The target is the transcriptional regulator MraZ from the Parcubacteria group.

Target sequence: MFIGEYQHNIDPKKRLALPSKFRKELGRRVVVTRGKDRCLQLFPHKTWLSISEEVKKLGHVESDQRYARFTFSGASEIEIDSIGRILIPEFLREFADLKNPIIITGVHDRVEIWNALSWSSYRKRLESEYA

Starting binder sequence: MTEAERIEARVDAGAEFFARQVPDPAKTARFRRLLRERLQRDPEMSYVEMLFTDFGELKDQAIAQ

Predicted starting complex, target first:
């Protein structure tokens, strides 16, 4: 299970170090794709395959098809390097407007990667809903 | 198909997916309840969106009890 919030930076070679607490559960192969609110979702490869197989069984519901296109068309299989860094494809860095500092959060079965301003705005909305 | 029927169909699909990963009838029953409540709060949520967003949280909750 992924939990917690971390702040990291993308280095000059566009690599992002992942929190050491996430690395063992993520494994070496991961899938990064678009998430809601312009974040990125980062899945362990096994988790991605499991959800993908479930999606393949679904019938033709327009909202399901739209979300599947949003997620699958942006998906990229990448590897975590020997020191725990990833290189996120440029089009995904652009989608999420990734600028330092980067927020990395654990959300149960996945990791999310956020522009810090977008995360701050989203978090404030969540806190007001639960206040 | 009514909203209640749509929700129940999604609950059935989600519970089947959960049960393949966690073969425990008591935990599956709890997962069904959690998923039903979640979909009732947002009946317009697509099932694919739920799989990529809320499924993991609901699964962890069902296992923890």
């Amino acid at each position: 299970m992924f939990i917690g919030e971390y702040q990291h930076n993308i280095d000059p070679k566009k690599r992002l170090a992942l929190p050491s607490k996430f690395r063992k559960e993520l494994g070496r192969r991961v899938v990064v794709t678009r998430g809601k609110d312009r974040c990125l979702q980062l899945f362990p490869h096994k988790t991605w395959l499991s959800i993908s197989e479930e999606v393949k069984k679904l019938g033709h519901v327009e909202s399901d098809q739209r979300y599947a296109r949003f997620t699958f068309s942006g998906a990229s299989e990448i590897e975590i390097d020997s020191i725990g860094r990833i290189l996120i494809p440029e089009f995904l860095r652009e989608f999420a407007d990734l600028k330092n500092p980067i927020i990395i959060t654990g959300v149960h079965d996945r990791v999310e990667i956020w522009n810090a301003l977008s995360w701050s705005s989203y978090r404030k909305r969540l806190e007001s809903e639960y206040a | 198909m009514t909203e209640a029927e749509r929700i129940e169909a999604r609950v059935d699909a989600g519970a089947e997916f959960f049960a393949r990963q966690v073969p425990d009838p008591a935990k599956t029953a709890r997962f069904r309840r959690l998923l039903r409540e979640r979909l009732q709060r947002d009946p317009e949520m697509s099932y694919v969106e739920m799989l990529f967003t809320d499924f993991g949280e609901l699964k962890d909750q069902a296992i923890a009890q």

Every structure and effect described here is predicted, and none rests on a binding measurement.

Problem: Binder Phe17, in helix 1, rests against target Ser50 and Glu54, and loop residue Ser46 against target Ser63 and Asp64. What do Phe17Tyr and Ser46Gly do?

Solution: The pair is predicted to strengthen binding, giving the working design. Tyr17 keeps the packing and hydrogen-bonds to target Ser50 and the backbone of Ser50 and Ile51, while Gly46 only grazes Asp64. The added hydroxyl plausibly helps, though neither substitution is tested alone.

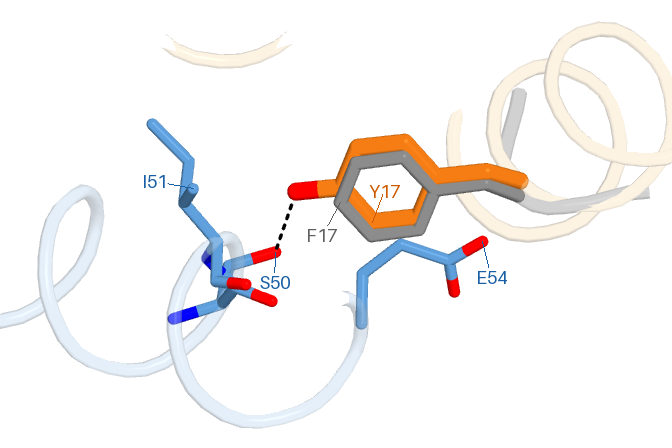
Phe17Tyr beside target Ser50, Ile51 and Glu54, with the old side chain gray, the new one orange and target residues blue. Only one of the repeated predictions is pictured each time, with dashes for its possible hydrogen bonds; the text counts only contacts that most of the models share.

Problem: Binder Arg20 forms a salt bridge with target Glu54 but lies near the like-charged Lys57; Ala29, in helix 2, has no steady contact. How does Arg20Glu with Ala29Glu fare?

Solution: Predicted binding is about the same, so the working design stays. Glu20 pairs with Lys57 but sits near Glu54, apparently trading one attraction and repulsion for another. Glu29 stays off the target.

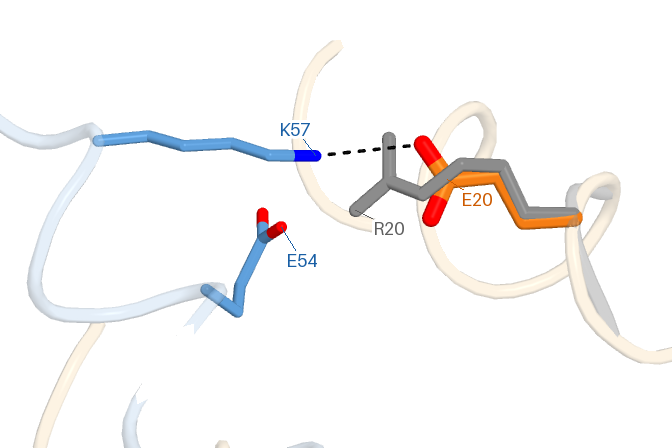
Arg20Glu with target Glu54 and Lys57.

Problem: In binder helix 3, Val48 nestles among target Val55, Asp64, Tyr67 and Ala68, and Leu51 meets target Ile51 and Glu54. What follows from Val48Ala and Leu51Thr, together with Arg20Glu?

Solution: The calculation strongly disfavors this design and cannot place it confidently. Since Arg20Glu was tolerated earlier, suspicion falls on shrinking the two hydrophobic side chains.

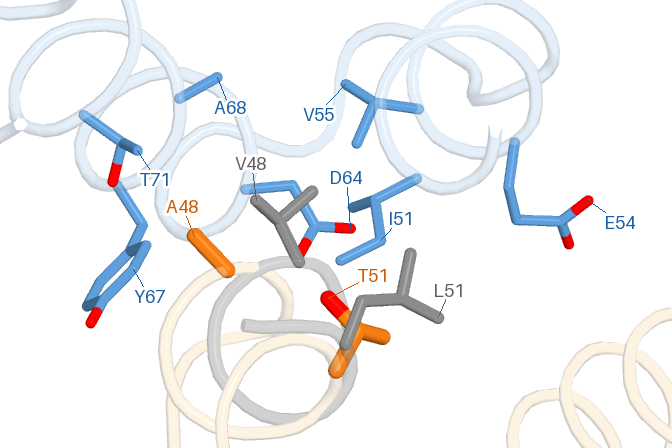
Val48Ala and Leu51Thr, laid onto the earlier pose, near target Ile51, Val55 and Tyr67.

Problem: What if Arg20Trp and Leu51Asn replace the binder's partners for target Glu54 and Ile51?

Solution: A much weaker binder is expected, with no reliable pose. Tryptophan cannot form the salt bridge, and polar asparagine probably suits Ile51 poorly.

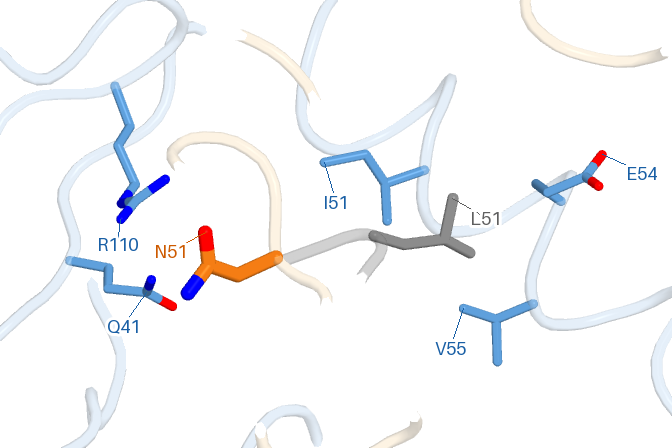
Leu51Asn, laid onto the earlier pose, near target Ile51, Glu54 and Val55.

Problem: Binder Gly46 brushes target Asp64, and Glu57 in helix 3 leans on target His108. Do Gly46Asn and Glu57Arg help or hurt?

Solution: They are computed to be highly unfavorable. The binding arrangement becomes uncertain, so no contacts are available to explain why.

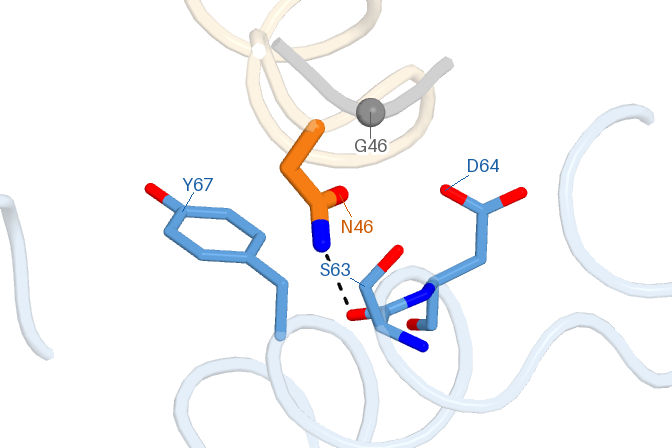
Gly46Asn near target Ser63, Asp64 and Tyr67.

Problem: Binder Phe52 fills a pocket of target Phe43, Trp48, Ile51, Tyr67, Thr71 and Phe72, its backbone hydrogen-bonding to Gln41 and Arg110. What happens with Phe52Met plus Val48Ile and Leu51Ala at the neighboring hydrophobic contacts?

Solution: This is predicted to weaken binding greatly, and no trustworthy pose emerges. All three remain nonpolar, which suggests that shape matters as well as hydrophobicity.

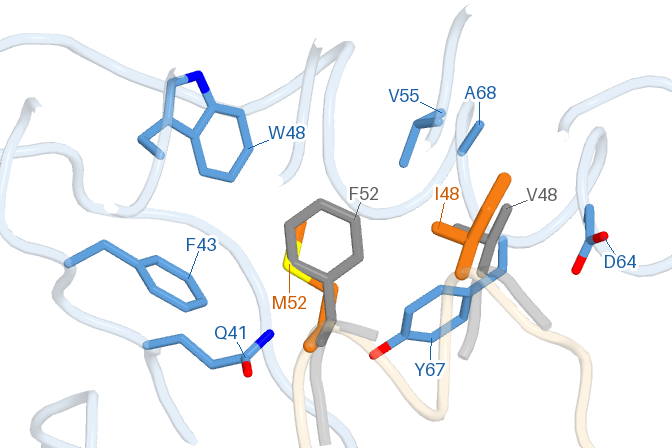
Phe52Met and Val48Ile near target Phe43, Trp48, Val55 and Tyr67.

Problem: Binder Arg10 and Glu16, in helix 1, make no lasting target contact. What is the effect of Arg10Ile and Glu16Ala?

Solution: The calculation favors them, and both enter the working design. Neither new residue steadily touches the target, so contacts do not explain the gain.

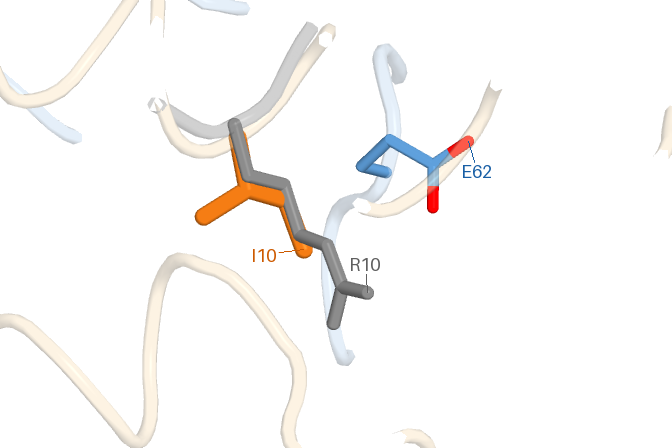
Arg10Ile with target Glu62.

Problem: Binder Val48 lies against target Val55 and Tyr67, Phe52 in the aromatic pocket, and Glu57 on target His108. How do Val48His, Phe52Val and Glu57Ile compare?

Solution: The trio is expected to be a far weaker binder. His48 reaches target Phe72 and Ile57 adds Val107, but Val52 packs only against Ile51 and Tyr67. An underfilled pocket and a polar histidine in greasy surroundings may both contribute.

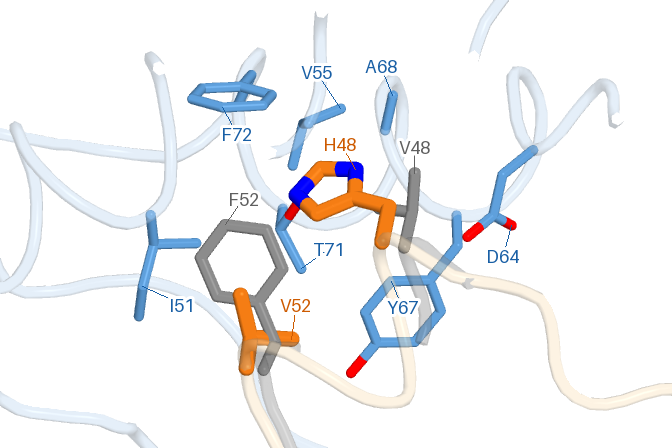
Phe52Val and Val48His among target Ile51, Val55, Tyr67 and Phe72.

Problem: Binder Tyr17 hydrogen-bonds to target Ser50, Gly56 skims target His108 and Asp109, and Glu57 touches His108. What comes of Tyr17Arg, Gly56Ala and Glu57Arg?

Solution: Binding is predicted to weaken sharply. Arg17 gains a salt bridge to target Glu54, Ala56 a backbone hydrogen bond to His108, and Arg57 stays on His108. However, the bond to Ser50's backbone disappears, as does Phe52's to target Gln41, perhaps because the binder sits less snugly.

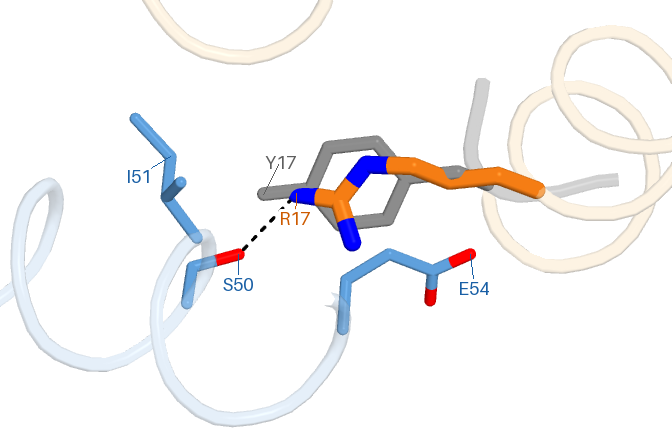
Tyr17Arg beside target Ser50, Ile51 and Glu54.

Problem: At the same Ser50 and His108 sites on the target, what does Tyr17Leu with Glu57Arg do?

Solution: It is strongly disfavored by the calculation. Leu17 touches Glu54 but cannot hydrogen-bond through its side chain, and binder Tyr47 loses its hold on Glu54. Arg57 still meets His108, yet it recurs in designs that fare badly and may share the blame.

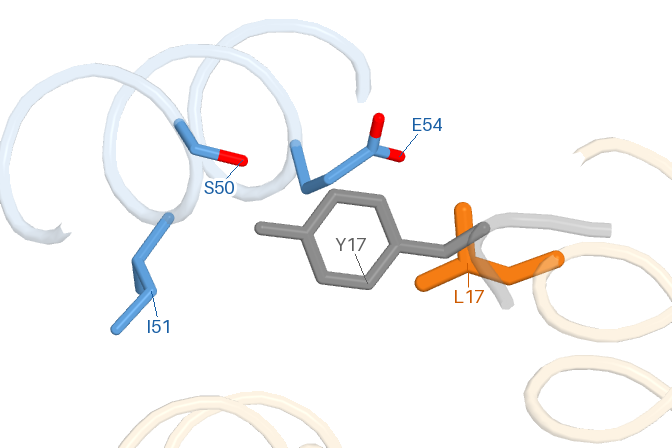
Tyr17Leu near target Ser50, Ile51 and Glu54.

Problem: Suppose Tyr17Leu, at the target's Ser50 site, is paired with Leu51Gln, where the binder covers target Ile51 and Glu54. What results?

Solution: The combination is computed to be very unfavorable. Leu17 again loses Ser50, Gln51 hardly reaches the target, and Phe52's backbone bonds vanish, despite a new salt bridge from binder Asp42 to target Lys36. Leucine at 51 may help seat its neighbor.

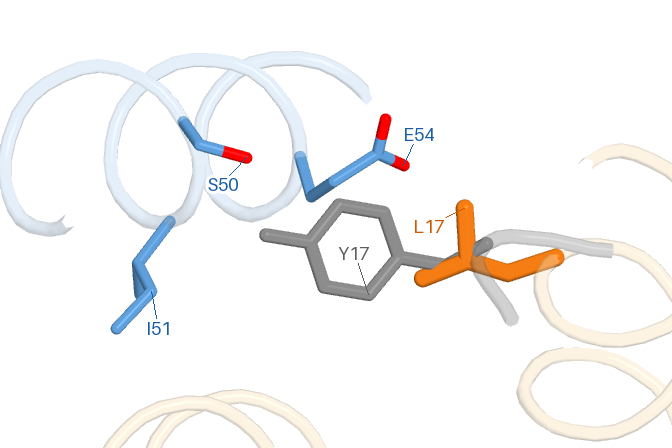
Tyr17Leu with target Ser50, Ile51 and Glu54.

Problem: Binder Arg6 has no steady partner, and Gly46 only grazes target Asp64. How does Arg6Lys with Gly46Asn fare?

Solution: A far weaker binder is expected. Both new residues engage target Glu62, and Asn46 hydrogen-bonds to Asp64's backbone, but Tyr47 loses target Glu54 and Tyr17 loses Ser50's backbone. The new contacts seem to come at the expense of better ones.

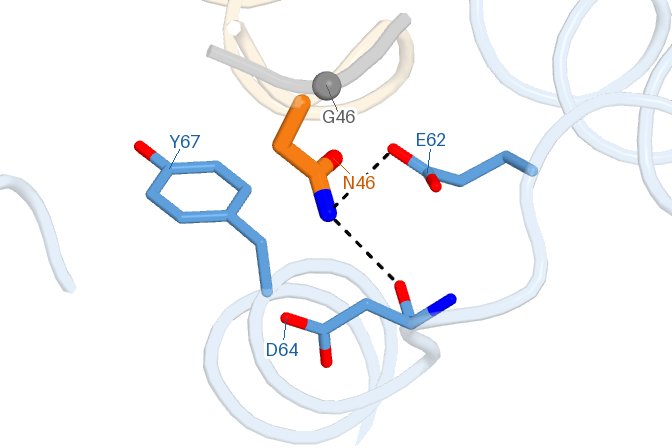
Gly46Asn near target Glu62, Asp64 and Tyr67.

Problem: Binder Ala13, in helix 1, just reaches target Glu54, while Ala29 and Glu37 in helix 2 lack steady contacts. What do Ala13Arg, Ala29Glu and Glu37Arg do?

Solution: They are predicted to strengthen binding and join the working design. Arg13 lies against target Leu58, and the other two stay off the target. Arginine's long hydrocarbon stem may help by covering the leucine, though its contribution is not isolated.

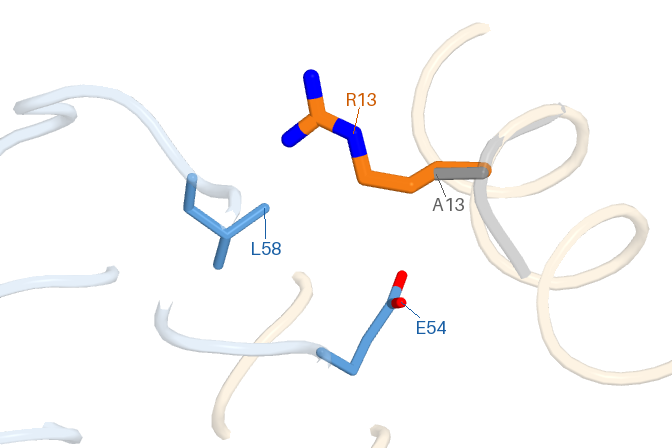
Ala13Arg with target Glu54 and Leu58.

Problem: With binder Phe52 in the aromatic pocket and Gly56 skimming target His108 and Asp109, what follows from Phe52Met and Gly56Ser?

Solution: The calculation disfavors them heavily. Ser56 hydrogen-bonds to Asp109, but Met52 loses target Ile51 and Phe72 and the backbone bonds to Gln41 and Arg110. A flexible chain probably replaces the flat ring poorly.

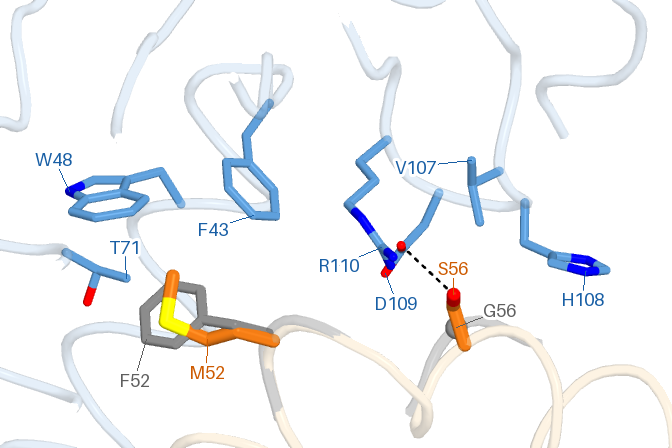
Phe52Met and Gly56Ser near target Phe43, Trp48, His108 and Asp109.

Problem: What about Tyr17Phe, Phe52Thr and Glu57Gln, at the target's Ser50 site, aromatic pocket and His108, respectively?

Solution: These are computed to be unfavorable. Phe17 packs without hydrogen bonds, Gln57 stays on His108, and Thr52 keeps the backbone bonds but loses the pocket packing. Those bonds may cushion the loss, which is milder than in the other designs replacing Phe52.

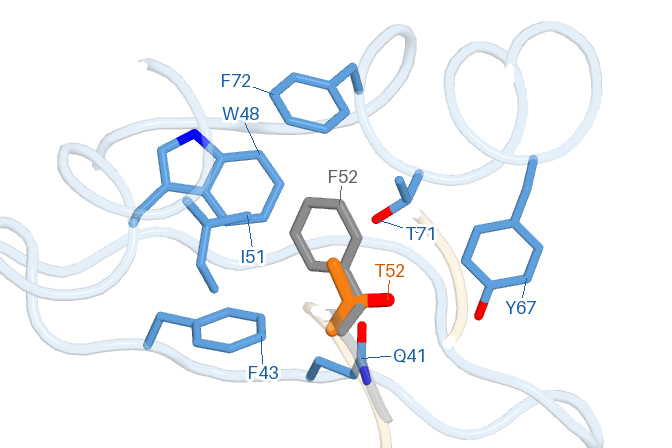
Phe52Thr among target Gln41, Phe43, Trp48 and Tyr67.

Problem: Binder Tyr17 bonds to target Ser50, while Gly46 and Val48 adjoin target Asp64. How do Tyr17Asn, Gly46Arg and Val48Tyr compare?

Solution: Much weaker binding is predicted, without a dependable pose. Tyrosine may be too bulky for valine's niche, and asparagine too short to stand in for Tyr17.

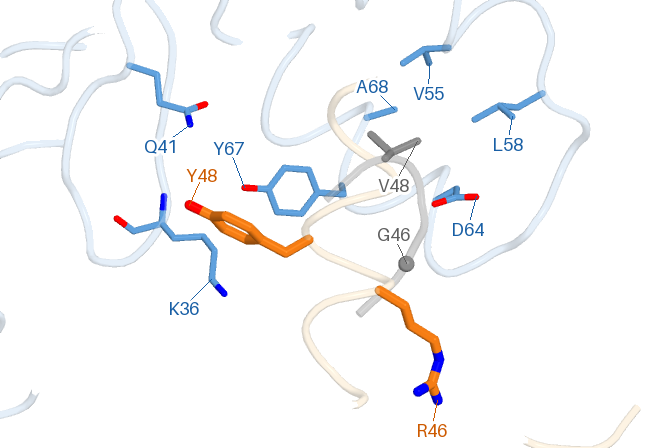
Val48Tyr and Gly46Arg, laid onto the earlier pose, near target Val55, Asp64 and Tyr67.

Problem: Binder Glu49 forms a salt bridge with target Lys36 and touches Tyr67, and Leu51 covers target Ile51 and Glu54. What do Glu49Val and Leu51Arg do?

Solution: The design is strongly disfavored by the calculation, and its placement is uncertain. Removing the salt bridge and putting a charge beside Ile51 are both plausible causes.

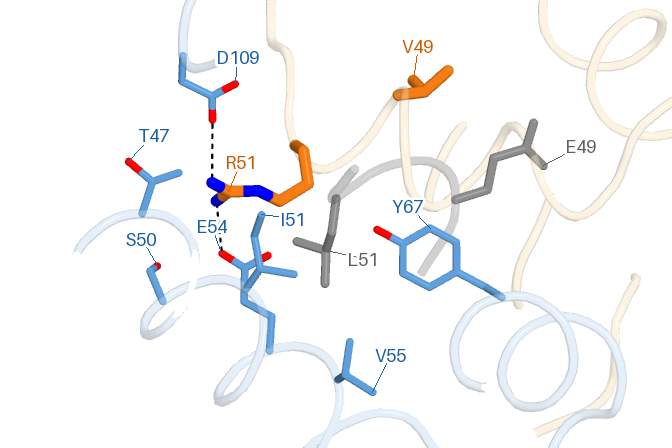
Leu51Arg and Glu49Val near target Ile51, Glu54 and Tyr67.

The best design overall carries Arg10Ile, Ala13Arg, Glu16Ala, Phe17Tyr, Ala29Glu, Glu37Arg and Ser46Gly. It is expected to be a much stronger binder than the start, and its interface is modelled with confidence.

Final binder sequence: MTEAERIEAIVDRGAAYFARQVPDPAKTERFRRLLRRRLQRDPEMGYVEMLFTDFGELKDQAIAQ

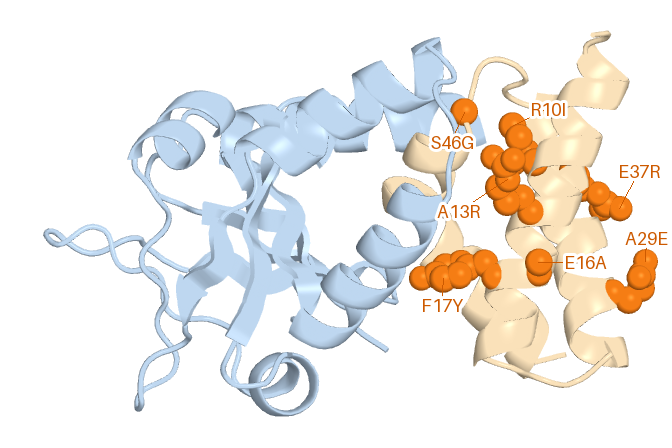
The final complex, with the target pale blue, the binder pale orange and side chains that differ from the start as orange spheres.

The predictions favor a closely fitted hydrophobic core on binder helix 3: phenylalanine at 52 for the aromatic pocket, compact valine at 48 by target Val55 and Tyr67, and leucine at 51 against target Ile51. Around it, the best design keeps Tyr47 hydrogen-bonded to target Glu54, Glu49 paired with target Lys36, and Glu57 and Asp60 on target His108. On helix 1, the predictions favor a ring with a hydroxyl at 17 to reach target Ser50 and, more tentatively, arginine at 13 over target Leu58, while position 20 accepts either charge.

Designs that resize the core residues or make them polar, replace Tyr17 or Glu57, or give Gly46 or Gly56 a side chain are all disfavored, although each change comes bundled with others. In these predictions, extra polar contacts at the rim do not make up for a disturbed core.